Engineer: Which surface does this nanobody cover on ErpA, the bacterial iron-sulfur cluster insertion protein?

The target sequence is: METETPVLAVTEKAARKIRALAEKEGRPGAALRLRVVAGGCSGFSYELSFADGPEPDDHVIEVEGVRVLVDPRSAPIVRGSTLDFHDALLGGGLKVRNPQAVHECACGESFAI

The starting nanobody is: DVQLVESGGGLVQAGGSLRLSCAASGFTISSNYTYWGRQAPGKGREWVSDILRKGGRTYYASSVKGRFTISRDNAKNTLYLQMNNLKPEDTALYYCVKVGGVYDGNPNVWGQGTQVTVSS

Analyst: It covers a patch of strands bearing charged and hydrophobic side chains, the neighbouring loops and the N-terminal tail. All structures and outcomes here are model predictions, untested by experiment. Numbering runs sequentially along each chain, without an antibody scheme. Each variant carries binder substitutions and is compared with its parent, the best design so far, called the incumbent.

Engineer: What happens with p.Leu52Arg and p.Lys54Arg in CDR2?

Analyst: The variant scores far below the incumbent, with no reliable binding pose. Binder Leu52 originally rests against target Glu62, Gly65 and Arg67, while binder Lys54 makes a backbone hydrogen bond to that glutamate. An arginine at 52 might repel target Arg67, but the pair cannot separate the two effects.

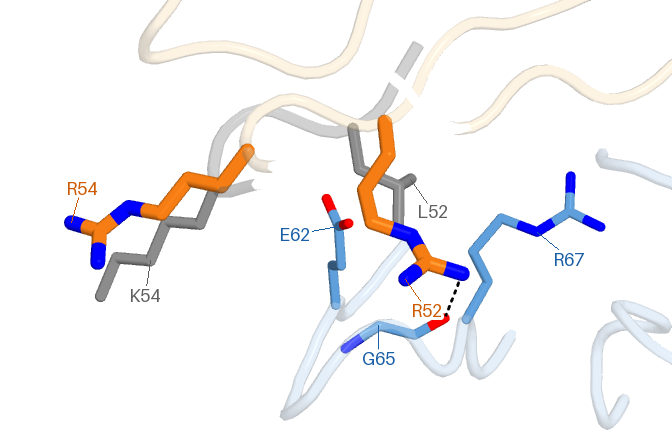
Substitutions p.Leu52Arg and p.Lys54Arg, with old side chains gray, new ones orange and target Glu62, Gly65 and Arg67 blue. Dashes in these pictures mark polar contacts in a single prediction; the text goes by what most predictions agree on, which may be fewer bonds.

Engineer: And p.Asp50Glu, also in CDR2?

Analyst: It scores far below the incumbent. Binder Asp50 forms a salt bridge with target Arg67, and with glutamate the nanobody cannot be placed reliably. The charge is unchanged, so the extra methylene probably spoils the geometry.

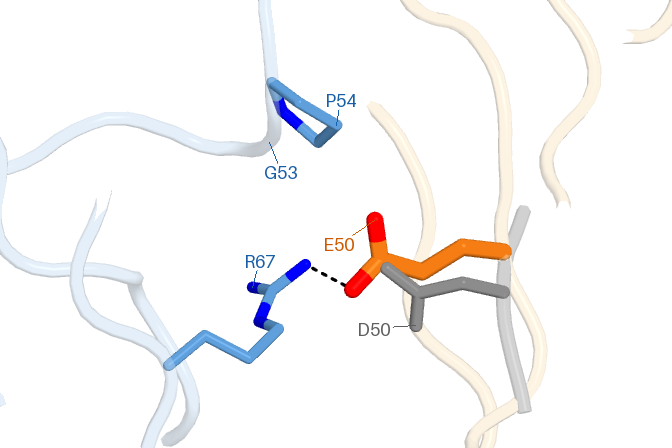
Substitution p.Asp50Glu beside target Gly53, Pro54 and Arg67.

Engineer: What about p.Lys54Arg alone?

Analyst: That also scores far below, and its pose is uncertain. This substitution suffices for a large loss, so the earlier pair says little about position 52. The contacts do not explain it, since arginine could in principle make the same backbone bond to target Glu62.

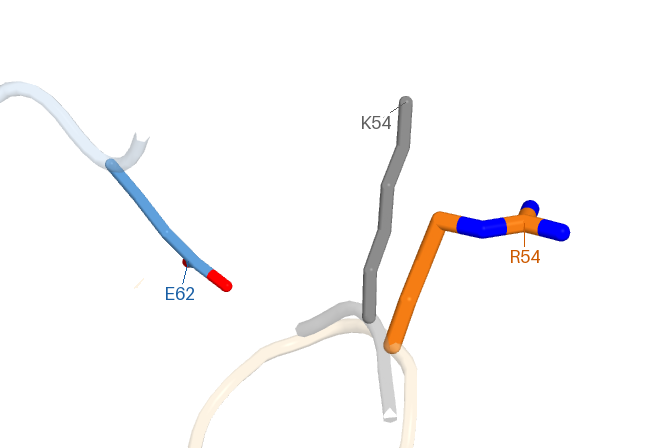
Substitution p.Lys54Arg near target Glu62, with the variant laid onto the earlier pose.

Engineer: Suppose p.Asp50Glu comes with p.Tyr103His in CDR3?

Analyst: Together they score far below the incumbent. Binder Tyr103 lies against target Glu4 and Pro6 beforehand, and no dependable complex emerges afterwards. Glutamate at 50 is already damaging alone, leaving the histidine's effect unknown.

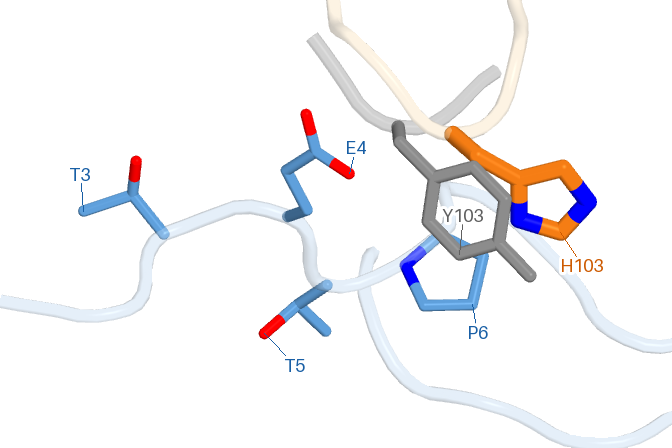
Substitution p.Tyr103His beside target Thr3, Glu4, Thr5 and Pro6.

Engineer: How about p.Asp50Thr with p.Tyr103Asp?

Analyst: Again the variant scores far below, without a trustworthy pose. Threonine lacks the charge that pairs with target Arg67, and aspartate replaces an aromatic ring with an acid near target Glu4. Either could contribute.

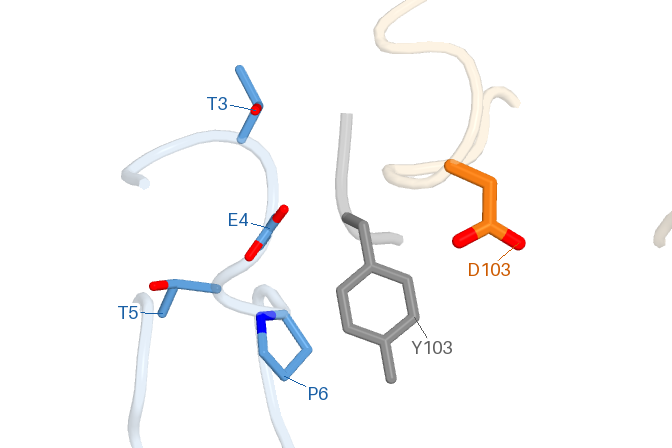
Substitution p.Tyr103Asp near target Glu4 and Pro6, with the variant laid onto the earlier pose.

Engineer: What do p.Tyr59Val in CDR2 and p.Asp104Glu in CDR3 do?

Analyst: They score above the incumbent, and both carry forward. Binder Val59 keeps the tyrosine's contacts with target Gly29 and Arg67 but loses its hydrogen bond to the target Gly65 backbone. Binder Glu104 reaches target Arg79, whereas aspartate has no steady partner.

Elsewhere, binder Lys54 gains a salt bridge with target Glu64, binder Val102 a backbone hydrogen bond to target Arg79, and binder Tyr103 contact with target Thr5. Neither substitution can take sole credit.

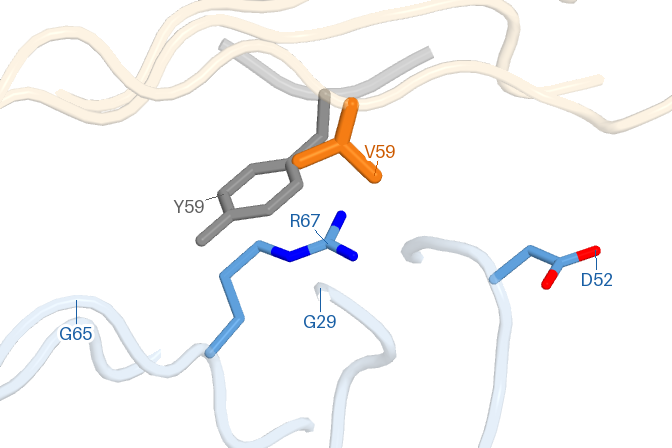
Substitution p.Tyr59Val among target Gly29, Asp52, Gly65 and Arg67.

Engineer: And p.Tyr35Leu in CDR1 with p.Leu52Tyr?

Analyst: This pair scores far below the new incumbent and has no dependable placement. Binder Tyr35 normally meets target Pro54, a favorable type of ring pairing, and binder Leu52 fits against target Glu62, Gly65 and Arg67. Removing the first ring or crowding the second site could be responsible.

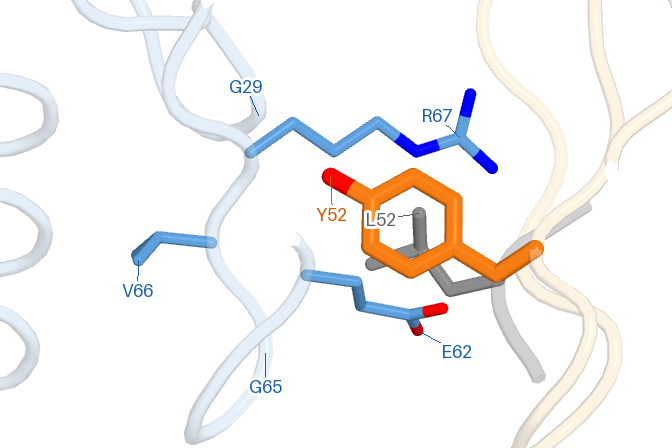
Substitution p.Leu52Tyr beside target Glu62, Gly65 and Arg67.

Engineer: What follows from p.Asp50Phe and p.Glu104Tyr?

Analyst: The variant scores far below, with its pose unresolved. Phenylalanine cannot form the salt bridge to target Arg67, and tyrosine removes the acid beside target Arg79. The loss fits a need for aspartate at 50, though it does not isolate it.

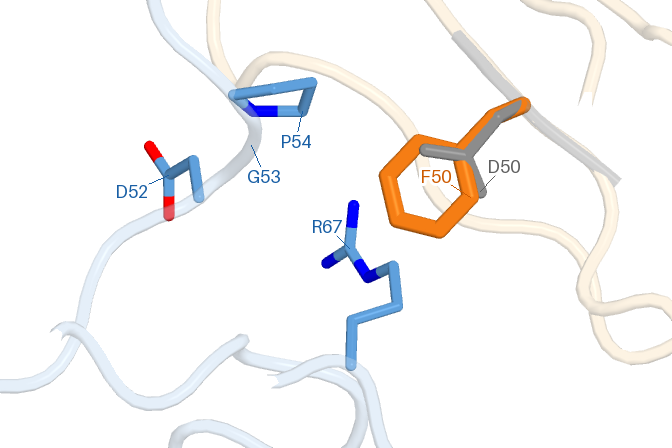
Substitution p.Asp50Phe near target Asp52, Pro54 and Arg67, with the variant laid onto the earlier pose.

Engineer: How do p.Leu52His and p.Tyr103His fare?

Analyst: They score far below the incumbent, and their new contacts cannot be assigned reliably. Histidine is more polar than the leucine beside target Gly65 and smaller than the tyrosine along target Glu4, Thr5 and Pro6, so packing may suffer at either site.

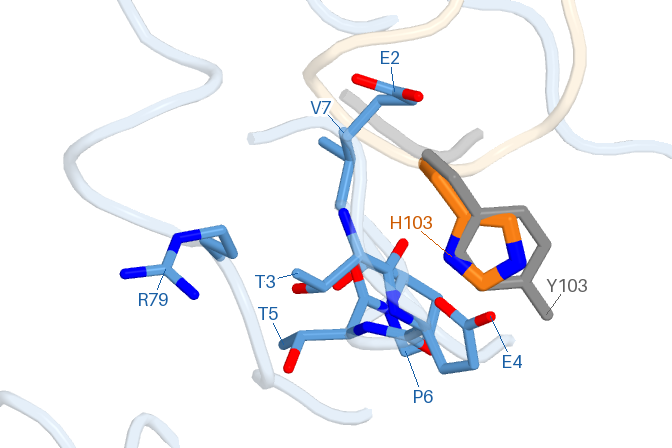
Substitution p.Tyr103His with target Glu4, Thr5, Pro6 and Arg79.

Engineer: What about p.Val102Gln and p.Glu104Asp in CDR3?

Analyst: The variant scores about level with the incumbent, which stays. Binder Gln102 keeps the backbone hydrogen bond with target Val7 and contact with Ile61, but loses packing against target Pro6 and Val7 and the bond to Arg79. Binder Asp104 only grazes the target, including Arg79. The lost contacts appear dispensable or compensated.

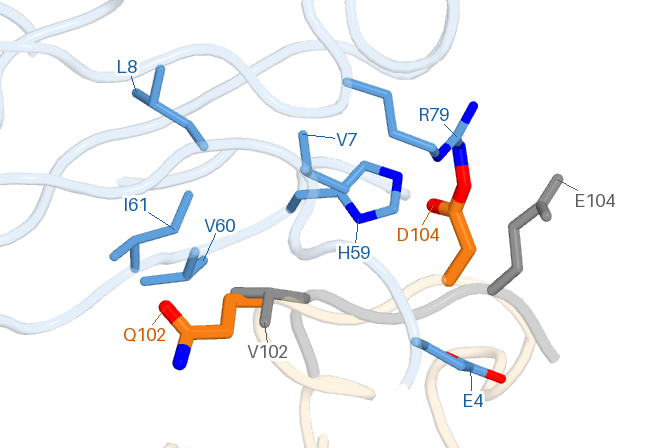
Substitutions p.Val102Gln and p.Glu104Asp near target Val7, Ile61 and Arg79.

Engineer: And p.Val59His by itself?

Analyst: It scores above the incumbent and replaces it. Histidine retains the contacts with target Gly29 and Arg67 and adds a hydrogen bond to that glycine's backbone. A compact polar ring plausibly suits this loop. The gain comes despite binder Lys54 losing its bonds to target Glu62 and Glu64, and binder Val102 its packing against target Val7.

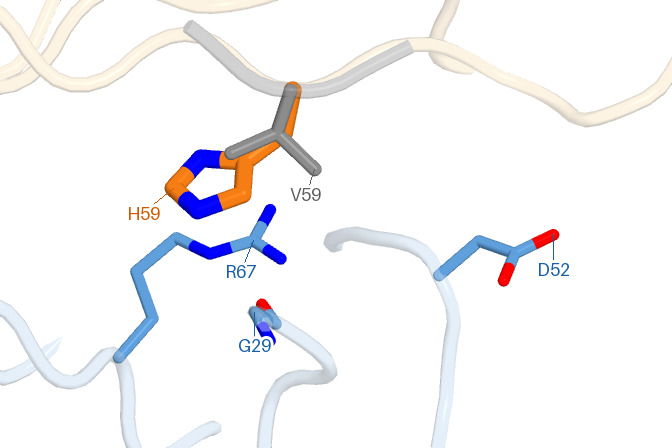
Substitution p.Val59His beside target Gly29, Asp52 and Arg67.

Engineer: What comes of p.Arg53Lys in CDR2 with p.Val102Tyr?

Analyst: They score roughly even with the incumbent and are not kept. Binder Lys53 preserves the backbone hydrogen bond and packing with target Glu62, though not the salt bridge. Binder Tyr102 keeps the backbone bond with target Val7 and contact with Ile61, but leaves Pro6. The surviving backbone bonds may explain the tolerance.

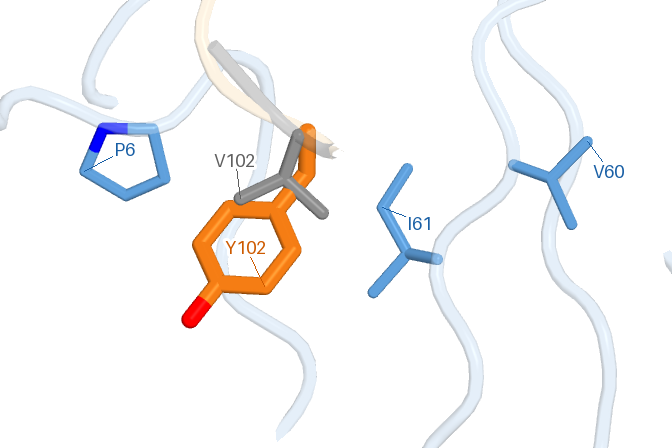
Substitution p.Val102Tyr near target Pro6, Val60 and Ile61.

Engineer: And p.Tyr33Leu in CDR1 with p.Arg57Tyr in CDR2?

Analyst: That scores about the same, so the incumbent stands. Binder Leu33 still touches target Val60 but trades Pro54 and Arg67 for Glu62. Binder Tyr57 meets target Gly65 and removes a positive charge near target Arg19, while binder His59 loses its hydrogen bond to target Gly29. Gains and losses may cancel.

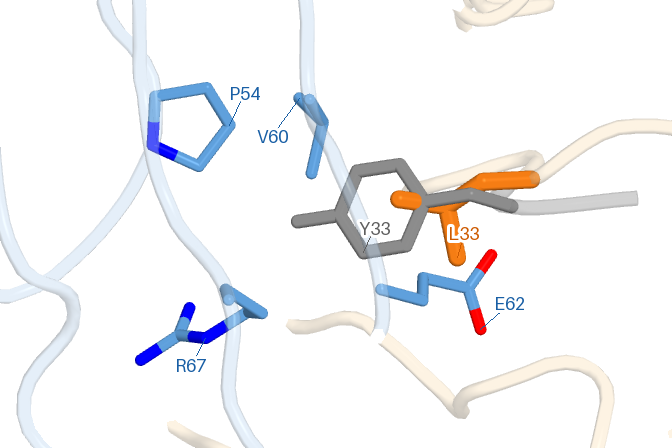
Substitution p.Tyr33Leu among target Pro54, Val60, Glu62 and Arg67.

Engineer: How about p.Gly100Pro and p.Glu104Asp in CDR3?

Analyst: This variant scores above the incumbent, and both substitutions carry forward. Neither glycine nor proline at 100 has a steady target contact. Binder Glu104, now against target Pro76, gives way to an aspartate that merely brushes target Met1, and binder Tyr103 loses contact with target Thr5. These contacts do not explain the gain. Proline may stiffen the loop usefully, but its effect is not isolated.

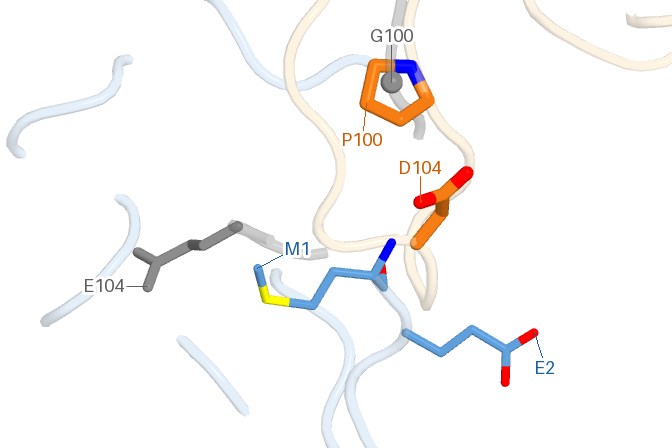
Substitutions p.Gly100Pro and p.Glu104Asp with target Met1 and Glu2, the old binder laid onto the new pose.

Engineer: What happens with p.His59Tyr and p.Val102Tyr?

Analyst: The pair scores far below the incumbent. Binder Tyr59 keeps contact with target Gly29 and Arg67 and adds a hydrogen bond to the Gly65 backbone. Binder Tyr102 retains target Ile61 but loses Pro6, and binder Tyr33 loses target Pro54. The larger rings may shift the fit, although such modest contact changes hardly explain so large a drop.

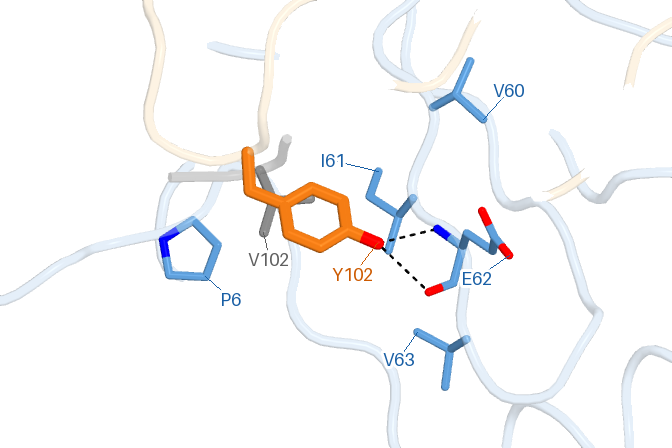
Substitution p.Val102Tyr beside target Pro6, Ile61 and Val63.

Engineer: And p.Asp50Asn with p.Val102Trp?

Analyst: They score far below, with no credible pose. Asparagine resembles aspartate in size but offers no charge to target Arg67, while tryptophan could crowd the valine's site against target Pro6 and Ile61. Their effects cannot be separated.

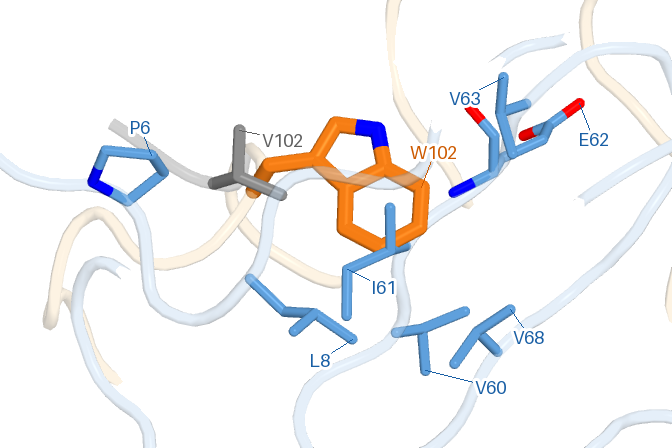
Substitution p.Val102Trp near target Pro6, Leu8 and Ile61, with the variant laid onto the earlier pose.

Engineer: What about p.Arg53Asn together with p.Asn106Tyr in CDR3?

Analyst: That variant scores below the incumbent. Binder Asn53 keeps the backbone bond and packing with target Glu62, but a hydrogen bond replaces the salt bridge. Binder Asn106 nestles against target Met1 and hydrogen-bonds to its backbone, whereas tyrosine only skims target Glu2. Either loss could matter.

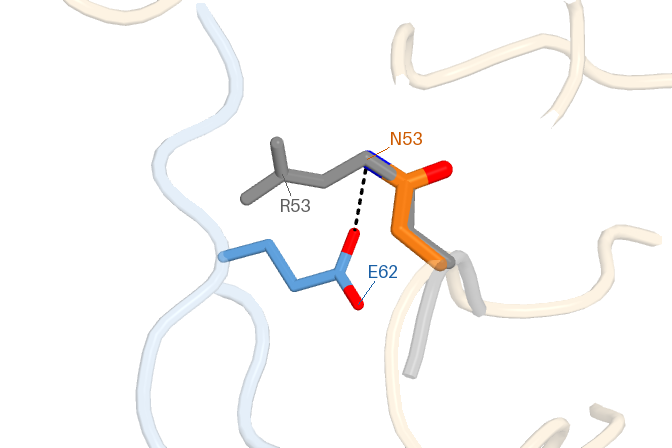
Substitution p.Arg53Asn beside target Glu62.

Engineer: How do p.Tyr33Phe and p.His59Tyr compare?

Analyst: They score below the incumbent. Binder Phe33 keeps target Val60 and Arg67 but loses Pro54, while binder Tyr59 again adds its bond to target Gly65. Binder Asp50 gains packing against target Arg67, and binder Pro100 against target Asp58 and His59, but binder Val102 loses target Ile61. Both variants restoring Tyr59 fall, suggesting histidine fits better, though neither isolates it.

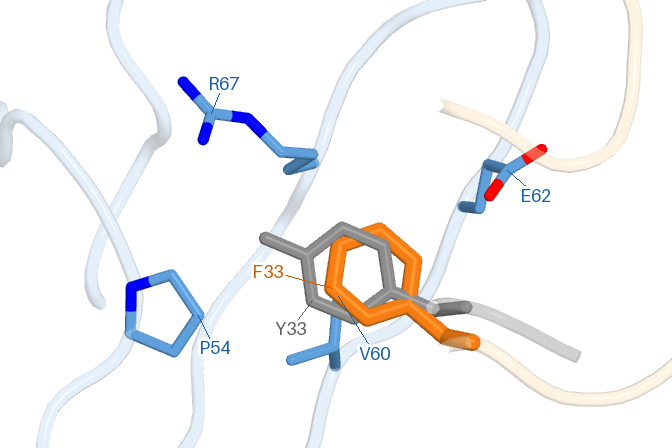
Substitution p.Tyr33Phe among target Pro54, Val60, Glu62 and Arg67.

Engineer: Which design is best overall?

Analyst: The incumbent carrying p.Tyr59His and p.Gly100Pro, with position 104 back to aspartate. It scores far above the start, and its interface is predicted with confidence.

Its sequence is: DVQLVESGGGLVQAGGSLRLSCAASGFTISSNYTYWGRQAPGKGREWVSDILRKGGRTHYASSVKGRFTISRDNAKNTLYLQMNNLKPEDTALYYCVKVPGVYDGNPNVWGQGTQVTVSS

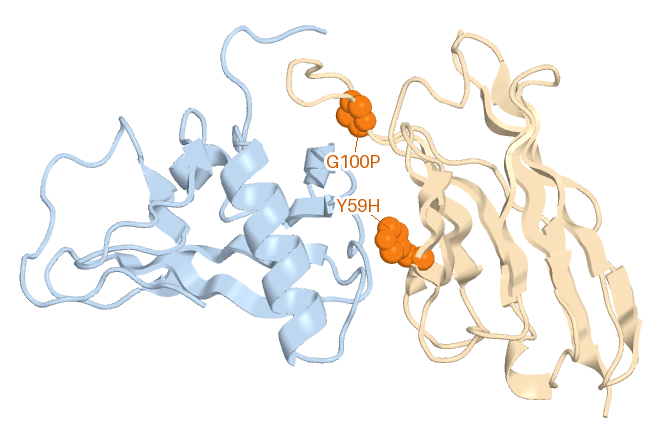
The final complex, with the target pale blue, the binder pale orange and side chains differing from the start as orange spheres.

Engineer: What does this target want from a binder?

Analyst: The predictions favor a short acid at binder position 50, facing target Arg67, with binder Tyr33, Leu52 and His59 around that same arginine. Histidine scores above valine at 59, although its hydrogen bond to target Gly29 does not persist in the final model. Binder Arg53 pairs with target Glu62, and lysine appears tolerable there. Binder Tyr35 and Trp47 cover target Pro54, and binder Arg45 and Trp110 cover target Pro56, though no variant probes those framework residues.

In CDR3, the favored design has Pro100 with Asp104, a small hydrophobic Val102 against target Pro6 and Ile61, and binder Tyr103, Gly105 and Asn106 hydrogen-bonding along the target's tail.

The predictions argue against replacing binder Asp50, even with glutamate, and against arginine at 54. Replacements of binder Tyr35, Leu52, Tyr103 or Asn106 also score below their incumbents, but only ever appear in pairs. On this surface, keeping a charge does not make a substitution safe, and an added hydrogen bond does not ensure better predicted binding.